Designing a minibinder against a Streptomyces phosphopantetheine-binding protein

The binder covers a mostly helical surface on a phosphopantetheine-binding protein from an unclassified Streptomyces. Phenylalanine, leucine and valine side chains lie there among polar and charged groups, and the 66-residue minibinder meets them with two helices. All structures and binding outcomes described here are computed, and none is measured.

Target sequence: MVSSGNTVGGPTTEEMLRIIWQDVLEVPRVEYSDNFFDLGGHSVLLHTVREEMRTRMGADVPLTDLFTYPTIDAVAAHLRDQRGVSDGPVR

Starting binder: SEEEEEKEKEMELLIEVFREMFTQFLPEFFEALKAGDEEGAEKIRRLIKKLKKAFKKEKNEILSQA

Structure prediction before any mutation:
Amino acid sequence: MVSSGNTVGGPTTEEMLRIIWQDVLEVPRVEYSDNFFDLGGHSVLLHTVREEMRTRMGADVPLTDLFTYPTIDAVAAHLRDQRGVSDGPVR
Amino acid sequence: SEEEEEKEKEMELLIEVFREMFTQFLPEFFEALKAGDEEGAEKIRRLIKKLKKAFKKEKNEILSQA
């Protein structure tokens, strides 16, 4: 019954995505169910979101994933489904 | 001018971002068709349609900034 999650003192996947989206969109608050494009996001900003996810989360996803899953909840769920894929970090 | 250089850089990034997404969606669409996955192919077709609409809108926004 040893839990590997005890070393996680930082933000969750959703919390990191919230920080990234708030920074990229320059808005004070993003809810996990908010649609990126409804918040004033546009597709070019997904390039920036992907780069922030790489540098701040170690997550590398194609732009098509960010376009397909336009909410934080959907992105986070998608990342968890990919944890068995060789490029997905598990923490 | 700085404004024209900024607009050209915006347009270049727009084209690259959308080109990258189109070149990934299209093979996925054809793979779904080959597999007989009609539901998956239709979902991707709708995503491509949304992508084309977004590209047109965002391109026009850049062009209208001048």

Each variant is made from the best design so far, the incumbent, and compared with it. Replacements are always in the binder and carry forward only when the variant comes out ahead.

Binder Glu28, in helix 1, has no lasting contact with the target. What does reversing its charge with E28R do?

Result: Predicted binding is essentially unchanged. Arg28 forms a hydrogen bond to target Thr64, which seems to add little, perhaps because water can satisfy the same groups.

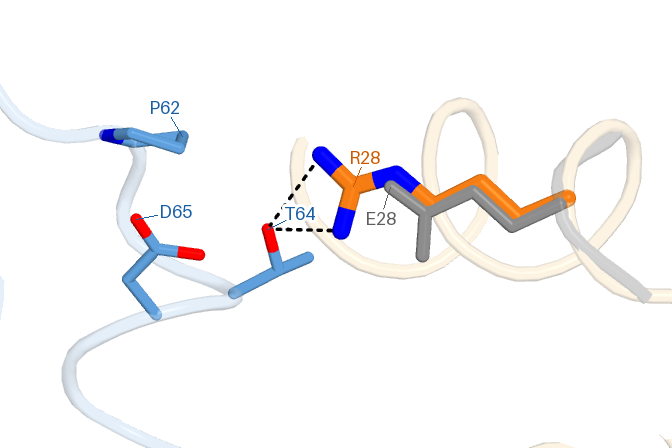
E28R near target Pro62, Thr64 and Asp65, with the old side chain gray, the new one orange and target residues blue. Each close-up shows one of several predicted models, with close polar atoms joined by dashes; the text goes by what most predictions agree on, which may be fewer bonds.

Binder Glu20 forms a salt bridge with target Arg50 and touches Leu63, while binder Met21 lies against target Leu63, Thr64 and Phe67. Binder Leu51, in helix 2, also meets Phe67. How does E20L/M21P/L51Y fare?

Result: It comes out far behind in the prediction, with no reliable placement on the target. Proline may disrupt helix 1, and leucine cannot keep the salt bridge, but the effects cannot be separated.

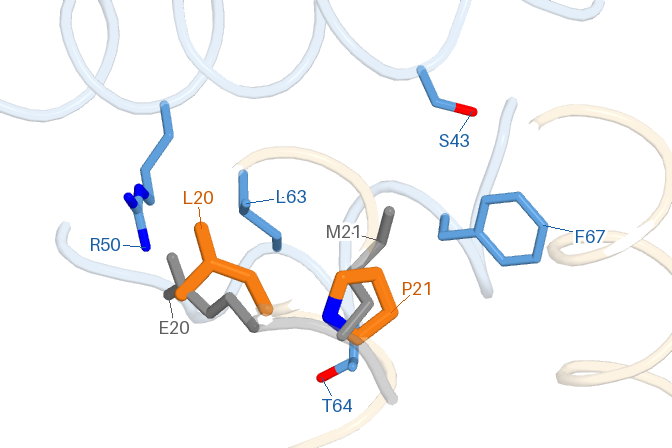
M21P and E20L overlaid on the incumbent's pose, near target Arg50, Leu63, Thr64 and Phe67.

Along helix 1, Val17 touches target Val44 and Leu63, Glu20 pairs with target Arg50, and Phe25 rests on target Thr64 and Phe67. What follows from V17T/E20Q/F25M?

Result: The combination is predicted to weaken binding greatly. Thr17 hydrogen-bonds to target His47, but Gln20 lacks the salt bridge and Met25 misses target Phe67. These losses plausibly outweigh the new bond.

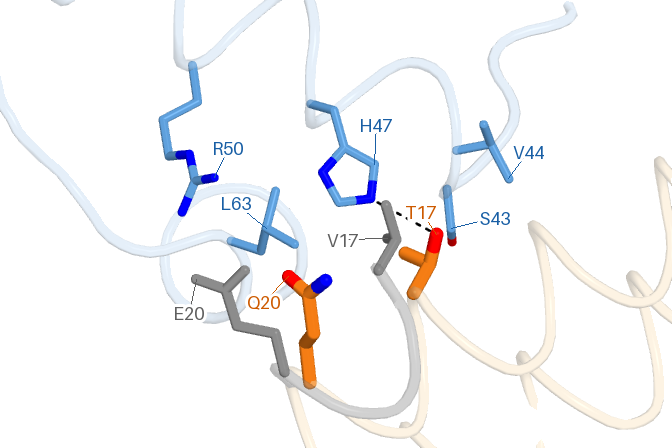
V17T and E20Q beside target Val44, His47, Arg50 and Leu63.

Binder Glu10, early in helix 1, has no consistent target partner. Does E10R matter?

Result: The variant comes out about level in the prediction. Arg10 finds no partner either, which likely explains the indifference to charge.

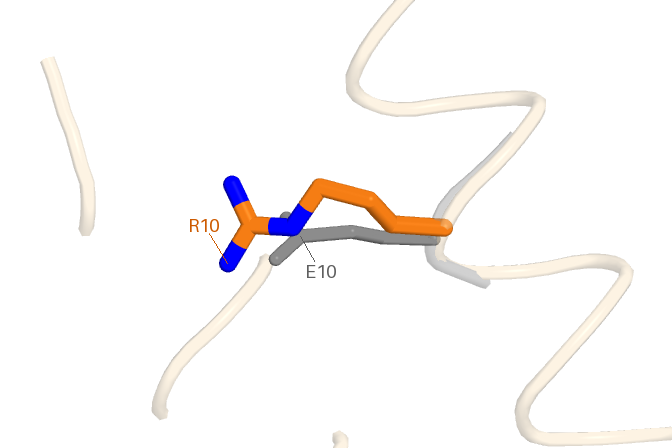
E10R, with no target residue near enough to draw.

Binder Glu58, in helix 2, touches target His42 and hydrogen-bonds to both the backbone and side chain of target Ser43. E20M/M21T/E58Q changes it along with the partner of target Arg50 and the methionine spanning target Leu63, Thr64 and Phe67. What happens?

Result: Predicted binding is sharply reduced, and the binder's position becomes uncertain. Removing two negative charges and shortening a nonpolar side chain could each contribute.

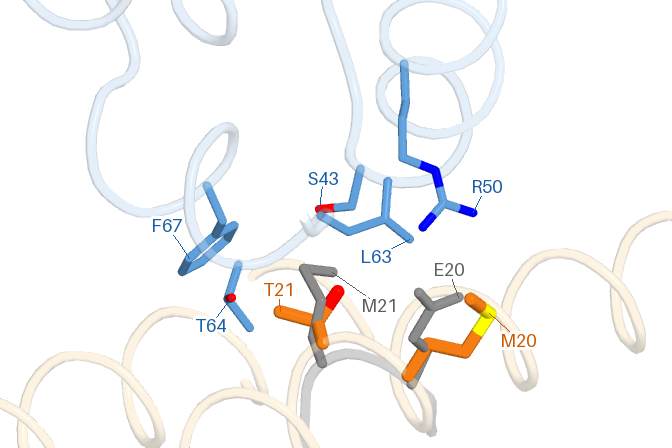
M21T and E20M superposed on the incumbent's pose, near target Arg50, Leu63 and Phe67.

Three binder leucines face the target: Leu13 meets its Val44 and His47, Leu47 its Thr68, and Leu51 its Phe67. What is the effect of L13F/L47E/L51N?

Result: The set is expected to reduce affinity greatly, and no trustworthy complex emerges. Polar groups may suit the surface around target Phe67 poorly, though the bulkier Phe13 could also interfere.

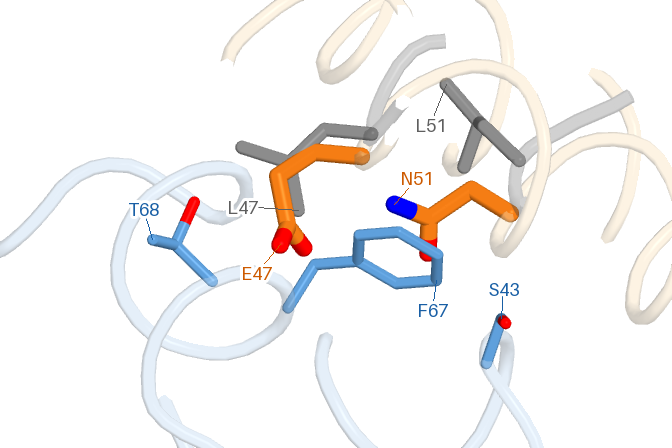
L51N and L47E overlaid on the incumbent's pose, near target Phe67 and Thr68.

E20D/L51V/E58S shortens the side chains that reach target Arg50, Phe67 and Ser43, respectively. How does the interface respond?

Result: The variant falls far behind in the prediction and has no dependable bound arrangement. Aspartate retains the charge and valine stays nonpolar, so reach may matter, although losing Glu58 could suffice to explain the drop.

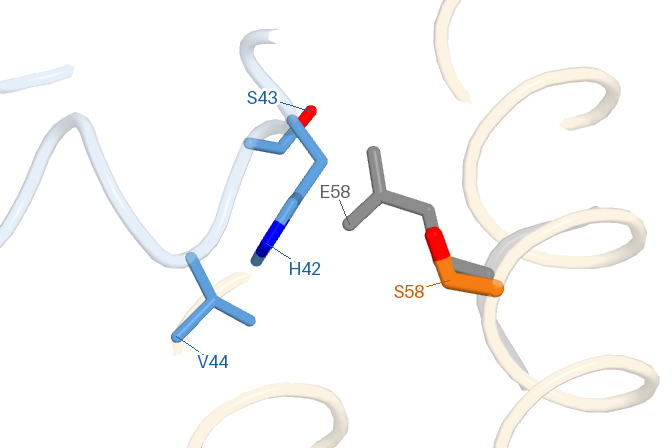
E58S placed on the incumbent's pose, beside target His42, Ser43 and Val44.

Binder Val17 sits against target Val44 and Leu63. What happens when V17G removes its side chain?

Result: Predicted binding is greatly reduced. Gly17 only grazes target His47 and Leu63, and a new hydrogen bond from the backbone of binder Leu13 to target His47 does not compensate. Glycine probably leaves a gap and makes the helix less stable.

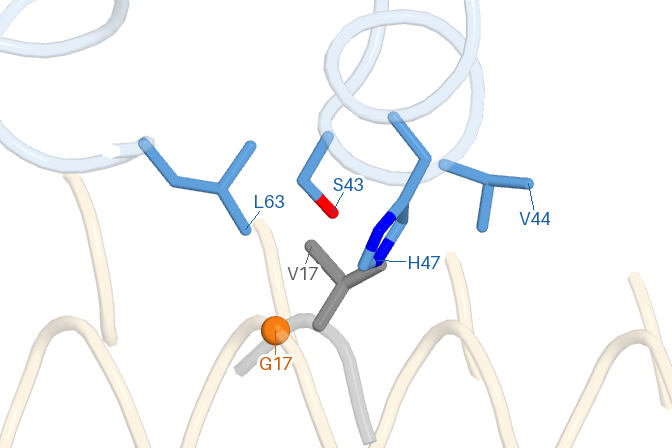
V17G among target Ser43, Val44, His47 and Leu63.

Binder Ala54, in helix 2, makes only glancing contact with target Ser43. What does A54F do?

Result: This replacement is expected to enhance affinity, and the variant becomes the incumbent. Phe54 lies against target Phe37 and Phe67, although binder Val17 loses contact with target Val44. The ring likely buries aromatic surface that alanine's methyl group cannot reach.

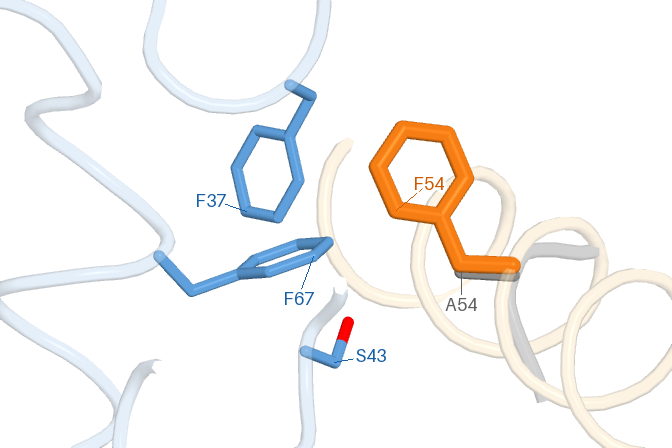
A54F beside target Phe37, Ser43 and Phe67.

Binder Glu58 touches target His42 and hydrogen-bonds to target Ser43. With Phe54 in place, how does E58Y compare?

Result: It is predicted to weaken binding severely. Tyr58 hydrogen-bonds to target His42 and touches Val44, but the bonds to Ser43 disappear. A carboxylate can accept hydrogen bonds from a backbone amide and a hydroxyl together, an arrangement tyrosine apparently cannot reproduce here.

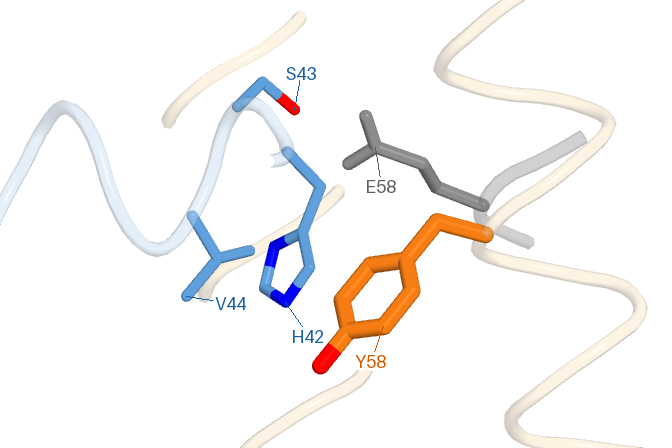
E58Y beside target His42, Ser43 and Val44.

Binder Glu61, a turn farther along helix 2, makes no persistent target contact. What comes of E61A?

Result: Predicted binding stays about the same. Ala61 also makes none, suggesting that the glutamate contributes little to the interface.

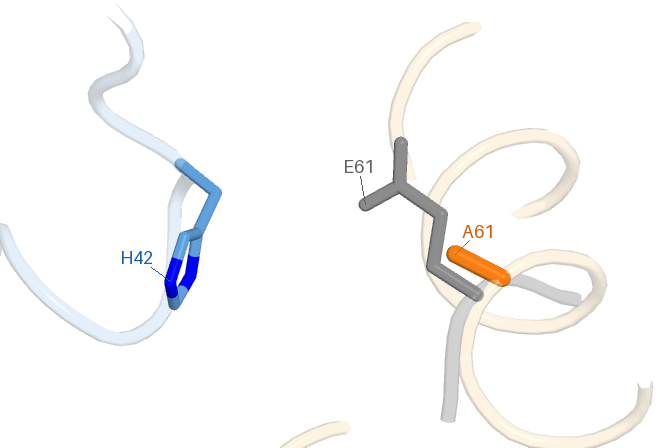
E61A near target His42.

In the incumbent, Val17 now contacts target Ser43 and Leu63. How does V17G fare in this setting?

Result: Again it comes out far behind in the prediction, with Gly17 scarcely reaching target His47 and Leu63. The added ring on helix 2 evidently cannot substitute for a side chain here.

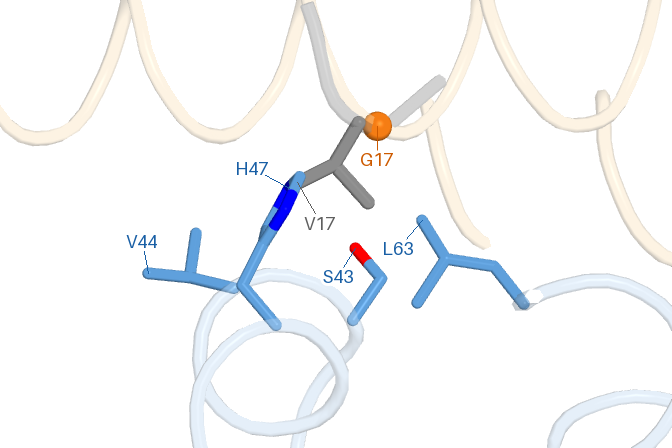
V17G in the Phe54 design, near target Ser43, Val44, His47 and Leu63.

Binder Glu20, Leu51 and Glu58 engage target Arg50, Phe67 and Ser43, respectively. What about E20L/L51S/E58M?

Result: A large loss of affinity is expected, and the binder cannot be placed with confidence. The likely cause is mismatched chemistry, with nonpolar side chains offered to polar partners and a small hydroxyl to an aromatic ring.

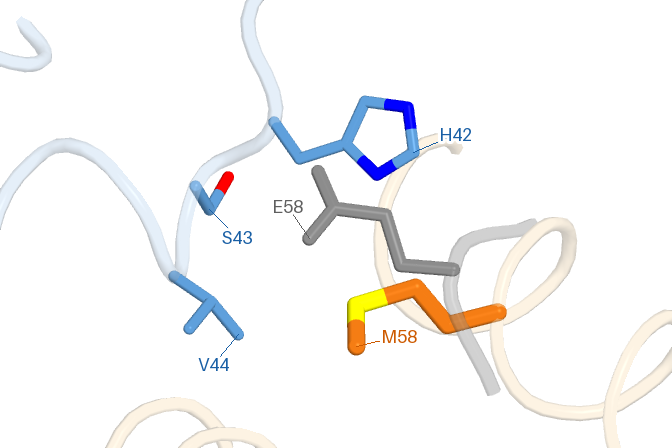
E58M overlaid on the incumbent's pose, beside target His42, Ser43 and Val44.

Binder Leu13 touches target Val44, Gln24 hydrogen-bonds to target Thr64, and Lys50 leans on target Phe67. How does L13N/Q24M/K50I turn out?

Result: Predicted binding drops steeply, leaving no clear docking arrangement. Methionine gives up glutamine's amide and asparagine is a poor partner for valine, but without reliable contacts the cause remains open.

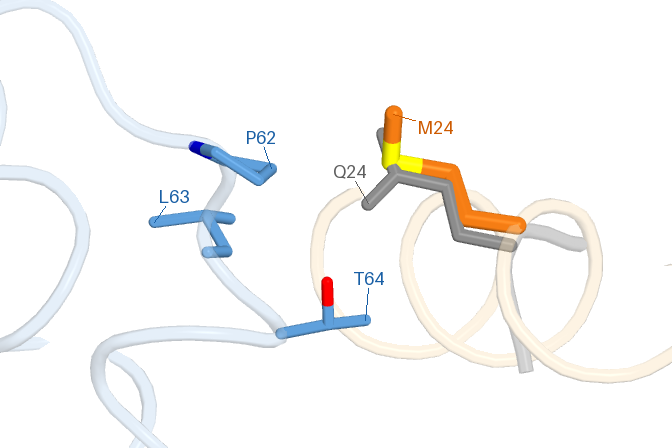
Q24M superposed on the incumbent's pose, near target Pro62, Leu63 and Thr64.

Binder Phe25 rests on target Thr64 and Phe67. What does exchanging its ring for a branched chain, F25L, do?

Result: The replacement is predicted to weaken binding. Leu25 keeps target Thr64 but loses Phe67, and binder Leu47 parts from target Thr68, while binder Gln24 picks up target Pro62. Like methionine earlier, leucine seems unable to cover the surface that the ring spans.

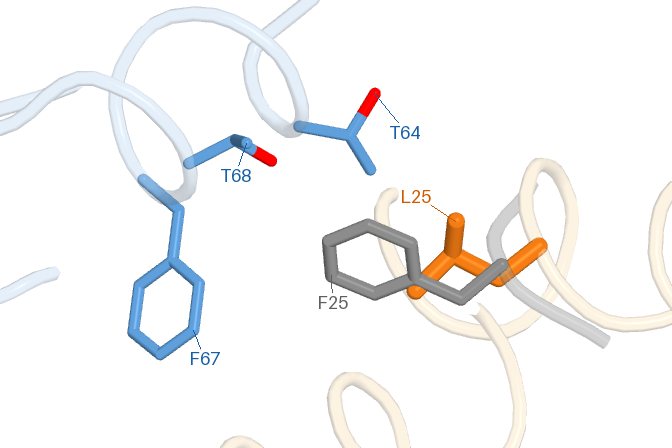
F25L beside target Thr64, Phe67 and Thr68.

Binder Glu61 still has no regular target partner. What happens with a large aromatic side chain there, E61F?

Result: No appreciable change in affinity is expected. Phe61 establishes no lasting contact, so this position probably lies outside the useful interface, as the alanine variant also suggests.

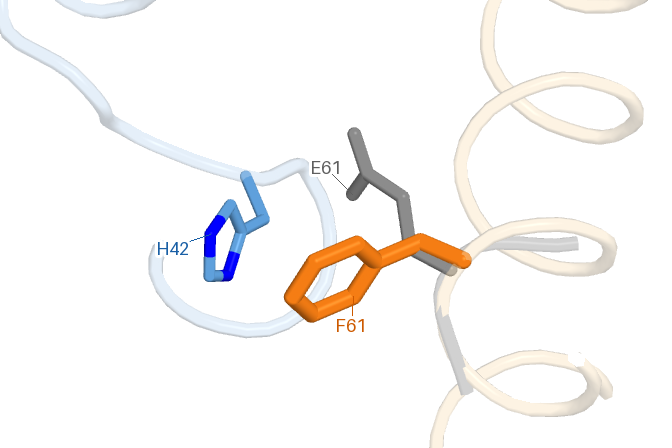
E61F near target His42.

In the incumbent, Leu47 on helix 2 touches target Phe67 and Thr68. How does L47F compare?

Result: It comes out far behind in the prediction. Phe47 retains target Thr68 but loses Phe67. The larger, flat ring presumably fits poorly where leucine reaches both.

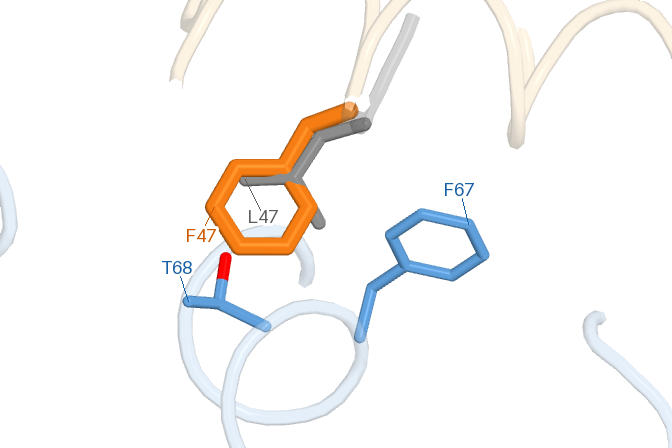
L47F beside target Phe67 and Thr68.

Binder Gln24 hydrogen-bonds to target Thr64, while binder Pro27 and Glu28, farther along helix 1, have no stable target contacts. What does Q24D/P27R/E28R do?

Result: Predicted binding is improved, and this variant becomes the incumbent. Asp24 keeps the bond to target Thr64, Arg27 finds no target partner, and Arg28 hydrogen-bonds to Thr64 and forms a salt bridge with target Asp65. That charge pair is a plausible reason for the gain. However, E28R alone in the starting design gives neither the bridge nor a predicted benefit, so credit belongs to the combination.

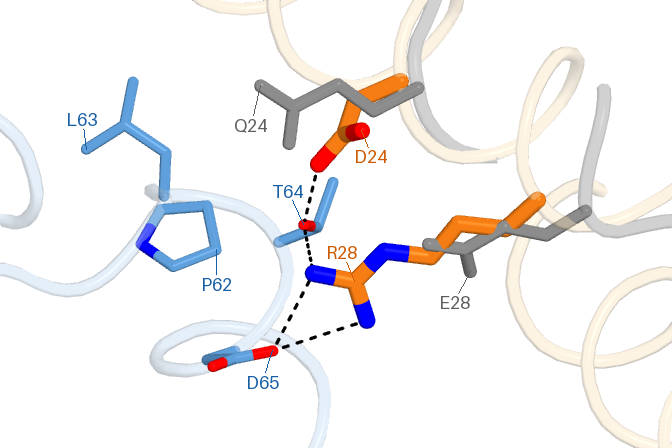
Q24D and E28R near target Pro62, Leu63, Thr64 and Asp65.

Binder Leu14, in helix 1, lies against target Val44, whereas binder Glu10 and Lys49 have no sustained target contacts. What follows from E10R/L14H/K49E?

Result: The variant is expected to reduce affinity greatly. His14 loses target Val44 and only brushes Ser43, Arg10 hardly reaches target Val44, and Glu49 stays unengaged. Extra contacts by binder Val17 and Phe54 do not offset this. Since E10R alone is neutral in the starting design, losing leucine's nonpolar contact is the likelier cause, though K49E may contribute.

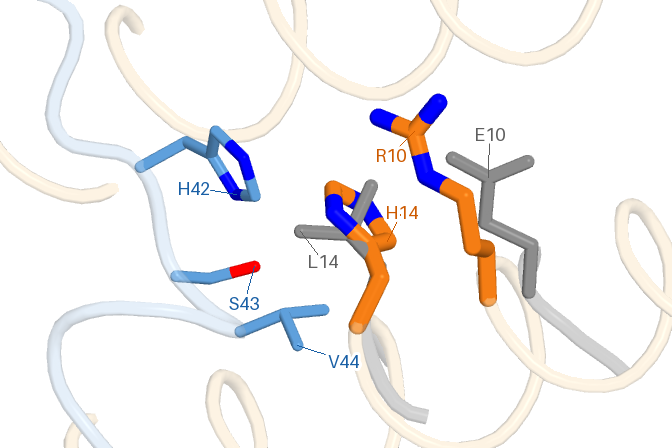
L14H and E10R near target His42, Ser43 and Val44.

The best design overall carries Q24D/P27R/E28R/A54F. It comes out far ahead of the starting binder in the prediction, with a confidently modelled interface.

Final binder: SEEEEEKEKEMELLIEVFREMFTDFLRRFFEALKAGDEEGAEKIRRLIKKLKKFFKKEKNEILSQA

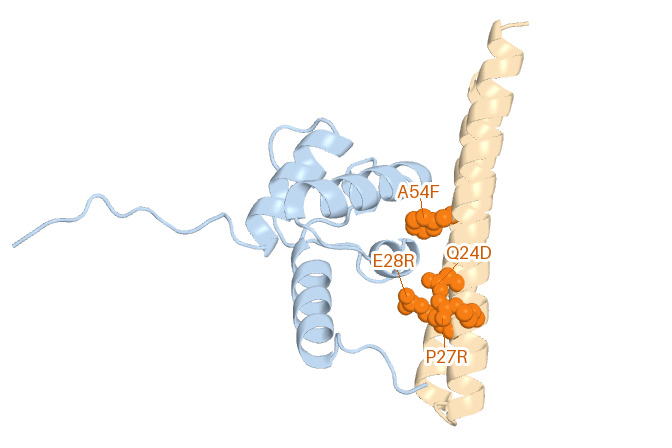
The whole final complex, with the target pale blue, the binder pale orange and side chains that differ from the start as orange spheres.

The predictions favor a binder that surrounds target Phe67 with well-fitted nonpolar groups: aromatic rings at binder positions 25 and 54, the latter also reaching target Phe37, and leucine at 47. Binder Met21, Lys50 and Leu51 join this cluster, and Leu13 and Leu14 cover target Val44, although these positions are tested only in combinations. Binder position 17 does much better with valine than with glycine.

Among polar contacts, the predictions favor glutamate at binder position 58 for target Ser43. They also support keeping binder Glu20 opposite target Arg50, and pairing binder Asp24 and Arg28, introduced together with Arg27, with target Thr64 and Asp65, though both points rest on grouped replacements. They argue against glycine at binder position 17, leucine at 25, phenylalanine at 47 and tyrosine at 58, and against combinations that put proline or polar groups into the nonpolar face. The single replacements at binder positions 10 and 61 leave predicted binding about where it stands.